# Design review: a minibinder against a TIGR03792 family protein

The target is a TIGR03792 family protein from Nostoc.

Target sequence: MLIERLRFKVAPNLRENFIQKDAQIWTIGLAEYPRFLAKEVWISLNDHTEVTLIIFGATLEQWKALPQADLQTIKDKFIQVLRESYPVVESAKYQVRKFPHL

Starting binder: DINARMVRAYLRIINNLSRVASQATDPYEMAFYLARAEGPVALLDRYMAKLSEADYERFRDRYRRAKATFRRLKAQQ

Modelled complex:
């Protein structure tokens, strides 16, 4: 299982709208693909401008095979609705090595 | 309608998690996928309750099957 972590910088008063539109546009769009499994939203206790998305996917190979044109279409709709581009400030990919035993 | 779109999305997410859970040979991996489905199931219930009567009937069979599959897999743990 693949985990992708995406960190964004969002003005604190805009974070709830960002999170809502992420669900309505990105989660709805990604749900069409069987390799998309789950997404979590994390808020930093120390940096009130941070929004972190934790995306759970099937495999790195399957995740890389996502149609880039479709992903760009979802991205463009997200930018249009928010009226602002939110570039990823930091990202990383992880492979789950061991599942929790407790 | 946003409620119907959310219902369709969470139905697919729950069915995808149930599929990978049913294919897992590691019981801890299976448990991980089913745990991730709990939130989506709760959200699906919430969005189903917001649907018009017509949209509820449109999704009713898919909704019942997705929850039945999820419950069956949880019972196998």
């Amino acid at each position: 299982m693949l985990i992708e972590r995406l960190r964004f910088k969002v003005a604190p008063n805009l974070r709830e709208n960002f999170i809502q539109k992420d669900a309505q546009i990105w989660t709805i769009g990604l749900a069409e693909y069987p390799r998309f499994l789950a997404k979590e939203v994390w808020i930093s206790l120390n940096d009130h401008t941070e929004v972190t998305l934790i995306i759970f996917g099937a495999t790195l190979e399957q995740w890389k095979a996502l149609p880039q044109a479709d992903l760009q279409t979802i991205k463009d709709k997200f930018i249009q609705v928010l009226r602002e581009s939110y570039p990823v400030v930091e990202s990383a990919k992880y492979q789950v090595r061991k599942f929790p035993h407790l | 309608d946003i409620n119907a779109r959310m219902v369709r999305a969470y139905l697919r997410i729950i069915n995808n998690l149930s599929r990978v859970a049913s294919q897992a040979t590691d019981p801890y991996e299976m448990a991980f996928y089913l745990a991730r489905a709990e939130g989506p199931v709760a959200l699906l219930d919430r969005y189903m309750a917001k649907l018009s009567e017509a949209d509820y009937e449109r999704f009713r069979d898919r909704y019942r099957r997705a929850k039945a599959t999820f419950r069956r897999l949880k019972a196998q743990q």

Every structure and outcome here is a prediction, with no binding measurement behind it.

## p.Arg19Val/p.Phe32Val

This pair is expected to hurt binding relative to the starting design, which remains the baseline. In binder helix 1, Val19 cannot keep arginine's hydrogen bond to the backbone of target Pro34. In helix 2, Phe32 rests against target Met1, Phe56, Phe99 and Pro100, whereas valine only grazes Met1. New polar contacts elsewhere apparently do not compensate.

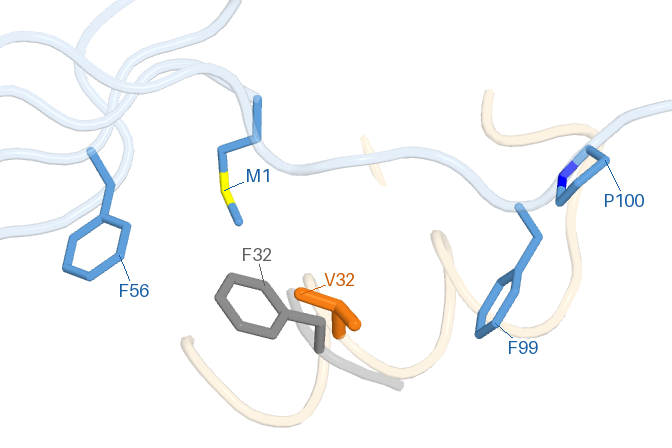
Binder p.Phe32Val, with the old side chain gray, the new one orange, and target Met1, Phe56, Phe99 and Pro100 blue. Dashes in these pictures mark polar contacts in a single prediction; the text counts only contacts that most of the models share.

## p.Leu17Lys/p.Glu29Phe/p.Arg36Phe

These mutations are predicted to be severely damaging. In the baseline, binder Leu17 meets target Leu37, binder Glu29 meets target Phe99, and binder Arg36 forms a salt bridge with target Glu40 while leaning on Phe56. The variant cannot be placed reliably, so blaming the lost charge pair or hydrophobic contact is only an inference.

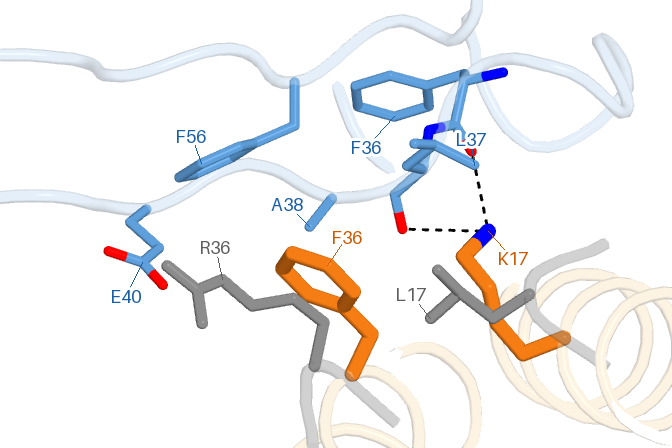
Binder p.Arg36Phe/p.Leu17Lys with target Leu37, Glu40 and Phe56.

## p.Arg5Phe/p.Glu29Asp

The modelled interaction gets much weaker. Binder Phe5 removes a positive charge near target Lys77 but only brushes Ile28. The shorter binder Asp29 leaves target Phe99 for a salt bridge with Lys98, and binder Phe32 loses target Phe99 and Pro100. The lost ring packing may outweigh the better charge pairing.

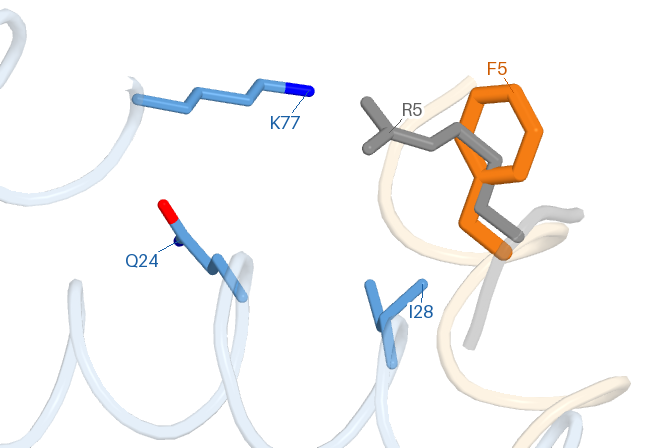
Binder p.Arg5Phe with target Gln24, Ile28 and Lys77.

## p.Tyr28Asp/p.Tyr33Phe/p.Ala49Gly

This combination is predicted to be tolerated, with no clear gain, and is not kept. Binder Tyr28 lies against target His101; aspartate hydrogen-bonds to it and also touches Phe99 and Pro100. Binder Phe33 keeps target Met1 and adds Leu37, while binder position 49 has no lasting contact before or after. Extra contacts need not mean a better design.

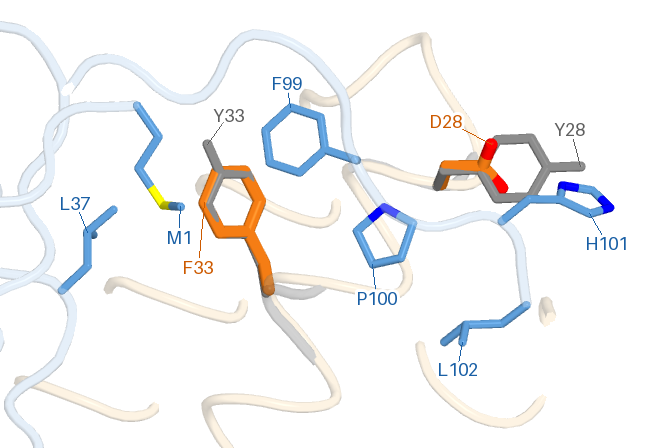
Binder p.Tyr28Asp/p.Tyr33Phe with target Met1, Leu37, Phe99 and His101.

## p.Ile13Val/p.Leu17Met/p.Phe32Leu

Together, these hydrophobic swaps are predicted to impair binding. The smaller binder Val13 keeps target Phe36 but loses Ala31, while binder Met17 still meets target Leu37. Binder Leu32 touches target Met1 and Val96 but gives up Phe56, Phe99 and Pro100, suggesting that this patch needs a broad ring as well as hydrophobicity.

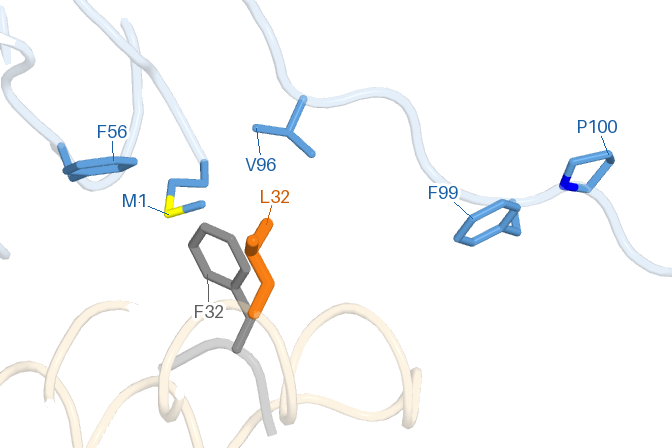
Binder p.Phe32Leu with target Met1, Phe56, Val96, Phe99 and Pro100.

## p.Arg12His/p.Tyr33Phe

Here the modelled interaction gets weaker. Binder Arg12 stretches across target Ala31 and Glu32, whereas histidine reaches only Ala31. Binder Phe33 retains target Met1. Since p.Tyr33Phe also appears in a tolerated variant, histidine is the likelier cause, though it is not tested alone.

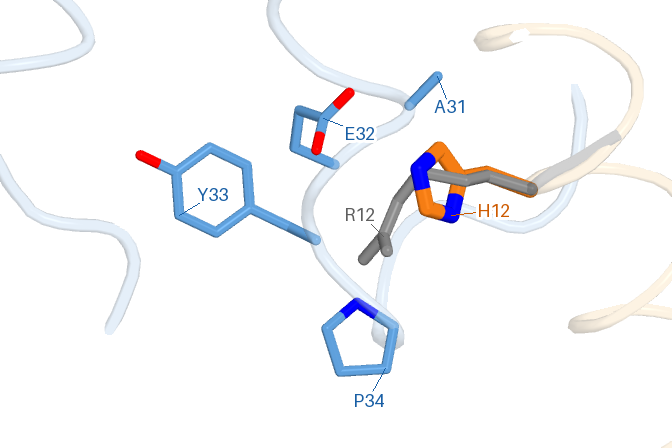
Binder p.Arg12His with target Ala31 and Glu32.

## p.Arg5Glu/p.Arg19Lys/p.Arg36Ala

Replacing these arginines is expected to hurt. Binder Glu5 removes the like-charge pairing with target Lys77 and settles against Ile28. However, binder Lys19 loses the hydrogen bond to target Pro34, and binder Ala36 is too short for target Glu40 or Phe56, only skimming Ala38. Those losses plausibly exceed any benefit of the charge reversal.

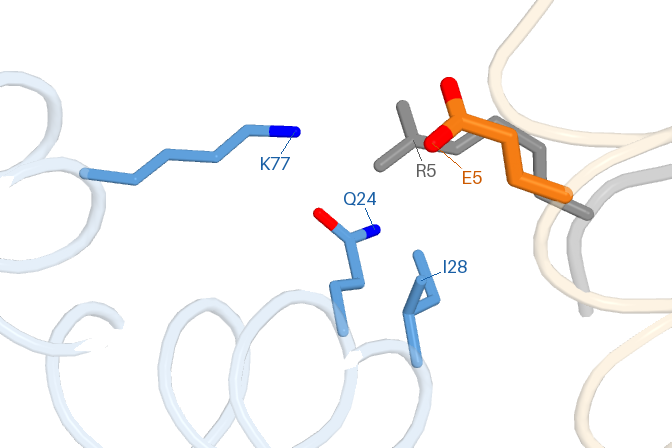
Binder p.Arg5Glu with target Gln24, Ile28 and Lys77.

## p.Ala9Glu/p.Glu29Gln

This variant is predicted to impair binding severely. In the baseline, binder Ala9 sits against target Ile28, and binder Glu29 against target Phe99. A larger, charged residue may fit poorly beside that isoleucine, but no dependable bound arrangement emerges to check the idea.

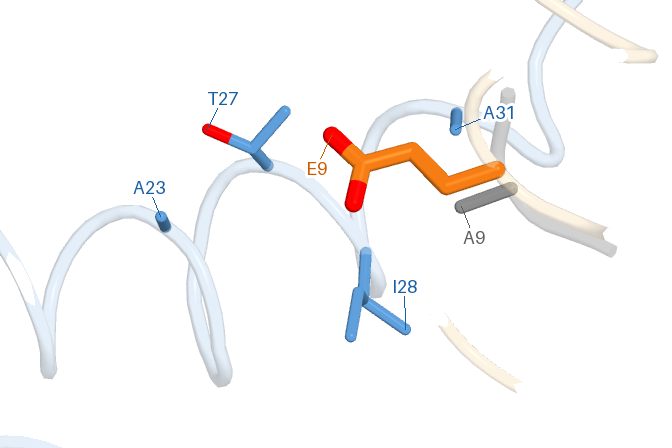
Binder p.Ala9Glu with target Thr27, Ile28 and Ala31.

## p.Arg12Ile/p.Phe32Arg

With this pair, the modelled interaction becomes far weaker. Binder Ile12 hardly reaches target Ala31 and Glu32. Binder Arg32 abandons the phenylalanine's partners for target Val96, consistent with a charge being unwelcome on a nonpolar patch. Binder Arg19 also loses its hydrogen bond to the target backbone.

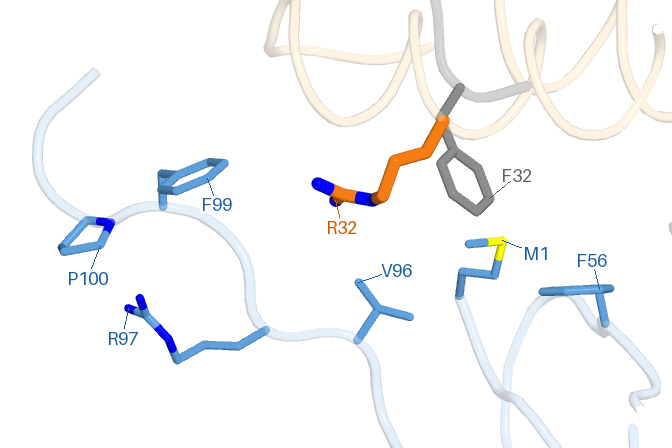
Binder p.Phe32Arg with target Met1, Phe56, Val96 and Phe99.

## p.Asp1Ser/p.Met6Phe/p.Arg12Asn

These mutations are predicted to be strongly advantageous, and all three enter the baseline. Where binder Met6 touches only target Ile28, phenylalanine covers Ala23, Gln24 and Ile28 along the target helix. Binder Asn12 gives up arginine's packing with target Glu32 but hydrogen-bonds to the Ala31 backbone. Binder position 1 has no stable contact either way.

Nearby, binder Asn16 gains a hydrogen bond to the backbone of target Tyr33. The broad ring and short amide may together seat helix 1 more snugly, although neither can be credited separately.

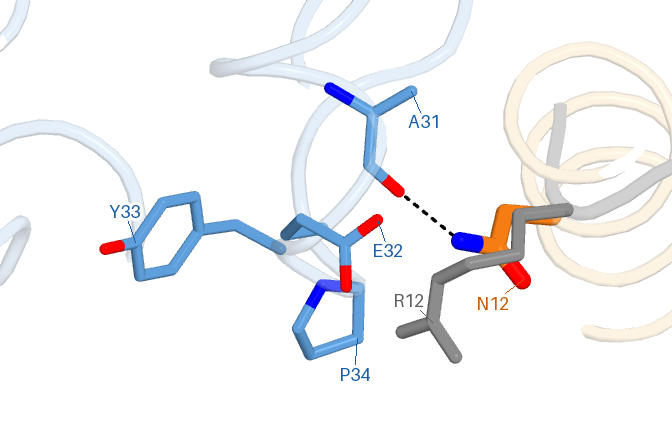
Binder p.Arg12Asn with target Ala31, Glu32, Tyr33 and Pro34.

## p.Leu17Lys/p.Tyr28Phe

Against the new baseline, this pair is expected to hurt greatly. Binder Lys17 still touches target Leu37 but brings a charge to a hydrophobic contact. Binder Phe28 leaves target His101 and only grazes Phe99 and Pro100, both of which binder Phe32 loses. Lys17 is now common to two heavy predicted losses, making it suspect without isolating it.

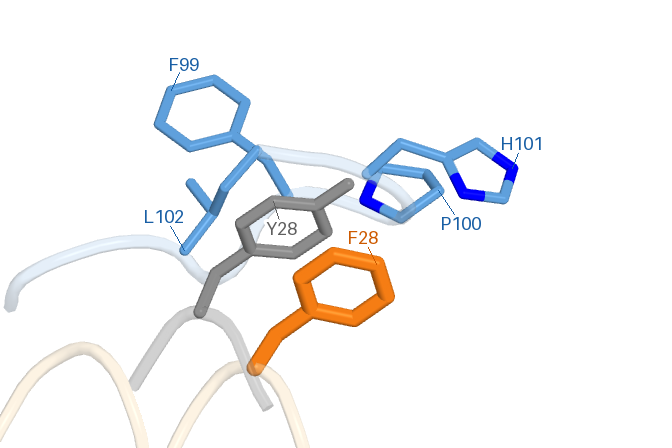
Binder p.Tyr28Phe with target Phe99, Pro100 and His101.

## p.Phe6Trp/p.Asn16Trp/p.Tyr28Lys

This set is predicted to be highly damaging. Baseline Asn16 hydrogen-bonds to the backbone of target Tyr33 and Phe36, a role that bulky tryptophan is unlikely to fill. The binder rings facing target Ile28 and His101 change too, and the variant's placement is too uncertain to assign new contacts.

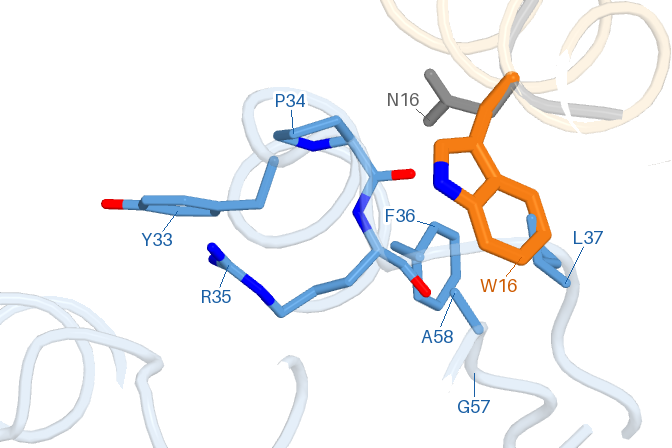
Binder p.Asn16Trp, overlaid on the baseline's pose, with target Tyr33, Pro34 and Phe36.

## p.Ala9Ile/p.Asn16Met/p.Arg36His

The modelled interaction weakens sharply, and no trustworthy complex results. Judging from baseline contacts, binder Ile9 may crowd target Ile28, binder Met16 lacks the amide that bonds to the target backbone, and binder His36, shorter and mostly neutral, is a poor partner for target Glu40.

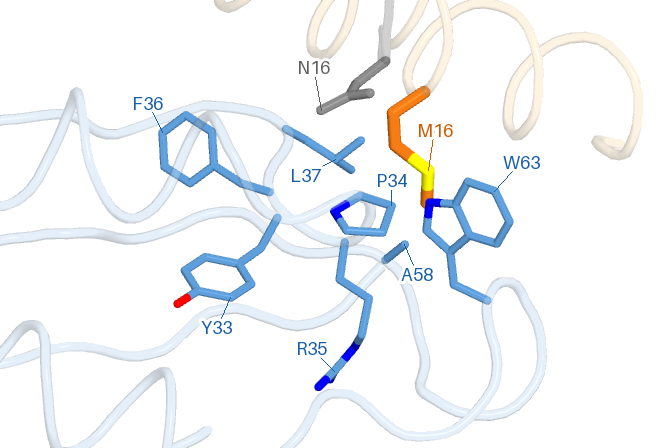
Binder p.Asn16Met with target Tyr33, Pro34 and Phe36.

## p.Phe6Tyr/p.Asn12Tyr

The two tyrosines are predicted to impair binding. Binder Tyr6 keeps target Ile28 but loses Ala23 and Gln24, perhaps because its hydroxyl fits poorly there. Binder Tyr12 lies across target Ala31 and Glu32 without asparagine's backbone hydrogen bond. Either loss could contribute.

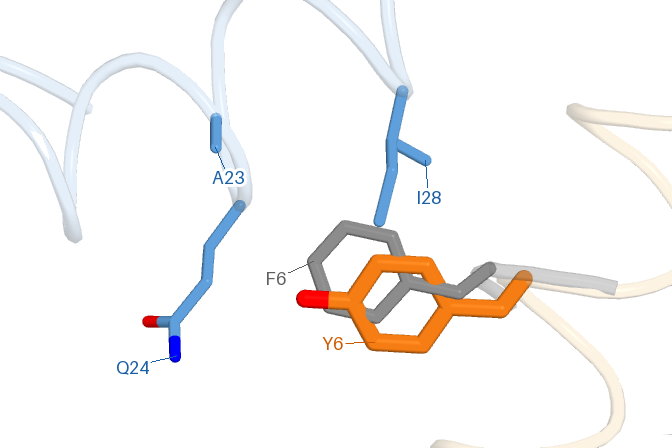
Binder p.Phe6Tyr with target Ala23, Gln24 and Ile28.

## p.Phe32Met/p.Tyr33Glu/p.Arg36Met

These helix 2 mutations are expected to hurt badly. They remove the ring facing target Met1, Phe99 and Pro100, put a charge where binder Tyr33 meets target Met1 and Leu37, and eliminate the salt bridge to target Glu40. Without a reliable bound structure, the new contacts are unknown.

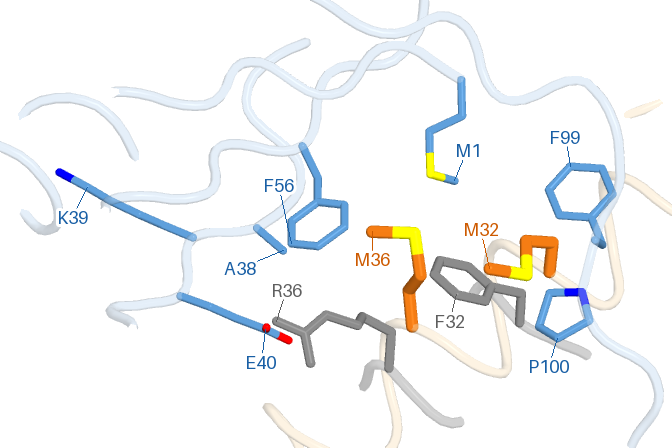
Binder p.Arg36Met/p.Phe32Met with target Met1, Glu40, Phe56 and Phe99.

## p.Asn16Asp/p.Tyr28Asp

Introducing both aspartates is predicted to be very damaging, and leaves the binder's placement unresolved. Binder Asp16 matches asparagine in size, but its side chain cannot donate hydrogen bonds and may repel backbone carbonyls around target Tyr33 and Phe36. Because p.Tyr28Asp occurs in an earlier tolerated combination, suspicion falls mainly on position 16.

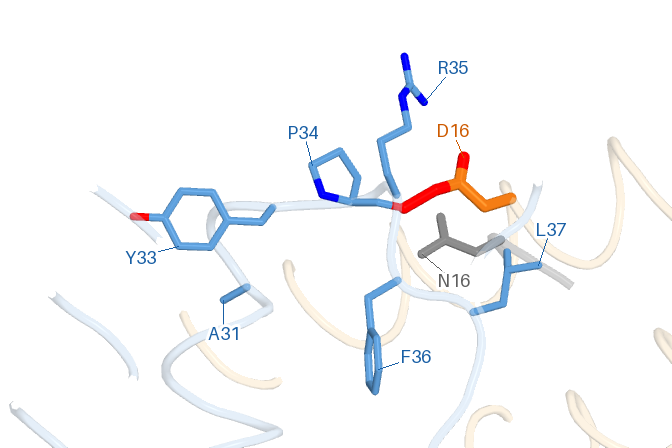
Binder p.Asn16Asp with target Tyr33, Pro34 and Phe36.

## p.Tyr33Leu/p.Ala35Glu

This pair is predicted to improve binding, and both mutations join the baseline. Binder Leu33 keeps target Met1 but loses Leu37, which binder Val20 also stops touching. Binder position 35 has no persistent target contact as either alanine or glutamate. The contacts do not explain the gain.

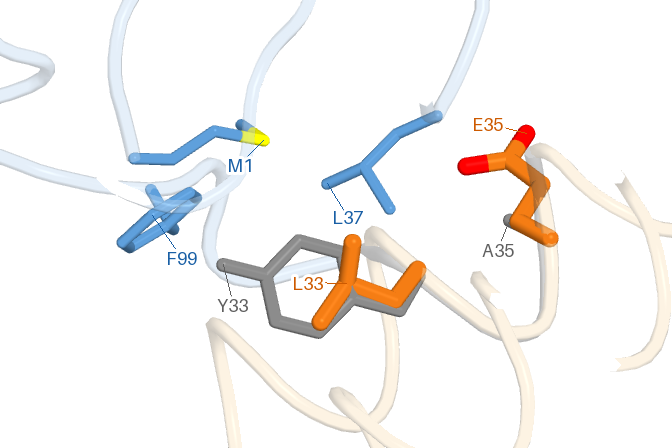
Binder p.Tyr33Leu/p.Ala35Glu with target Met1, Leu37 and Phe99.

## p.Tyr28Asp/p.Ala54Glu

The modelled interaction gets weaker, and neither mutation is kept. Binder Asp28 again hydrogen-bonds to target His101 and adds Phe99, while position 54, in binder helix 3, makes no lasting contact. Farther away, binder Asn12 loses a hydrogen bond to target Glu32, and binder Arg19 its packing against target Pro34. These indirect losses may matter, but cannot be traced to one mutation.

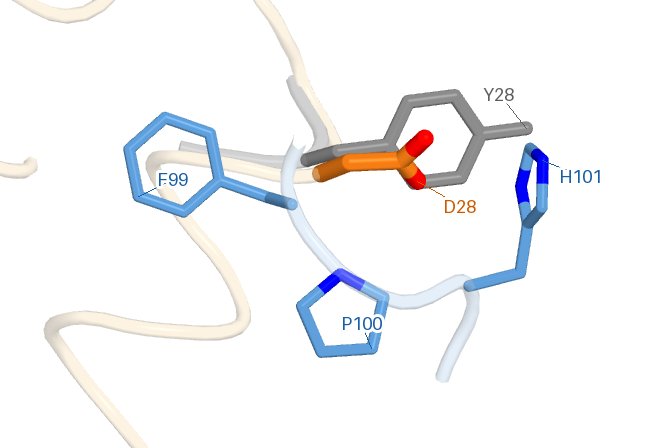
Binder p.Tyr28Asp with target Phe99, Pro100 and His101.

## The resulting design: p.Asp1Ser/p.Met6Phe/p.Arg12Asn/p.Tyr33Leu/p.Ala35Glu

The best design overall carries these five mutations. Its interface is confidently modelled, and it is predicted to bind far better than the starting binder.

Final sequence: SINARFVRAYLNIINNLSRVASQATDPYEMAFLLERAEGPVALLDRYMAKLSEADYERFRDRYRRAKATFRRLKAQQ

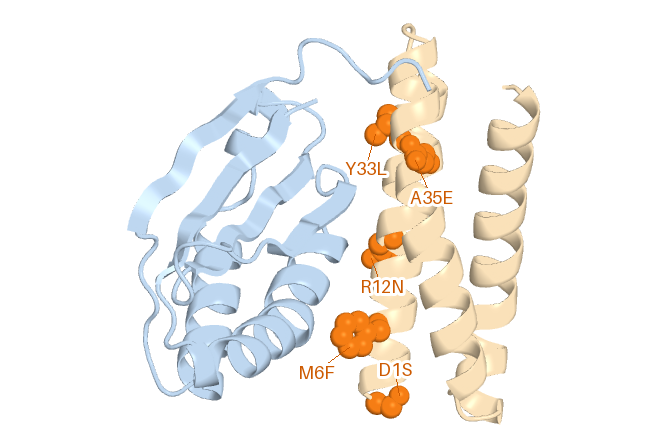
The whole final complex, with the target pale blue, the binder pale orange and side chains that differ from the start as orange spheres.

## What this target wants from a binder

On binder helix 1, the predictions favor phenylalanine at 6 and a small alanine at 9 against the target helix around Ile28, with hydrophobic binder Ile13 and Leu17 against target Phe36 and Leu37. They also favor hydrogen-bond donors, binder Asn12, Asn16 and Arg19, along the target backbone from Ala31 to Phe36.

On helix 2, they favor binder Phe32 on the patch formed by target Met1, Phe56, Phe99 and Pro100, and binder Arg36 opposite target Glu40. Binder Tyr28 and Glu29 are retained beside target His101 and Phe99. Binder position 33 need not be aromatic, since leucine is expected to help when paired with Glu35.

The predictions argue against replacing binder Asn16, Phe32 or Arg36, adding bulk at 9, enlarging the ring at 6, or placing charge at 9, 17 or 32. Every variant combines mutations, so these preferences for individual positions remain inferences.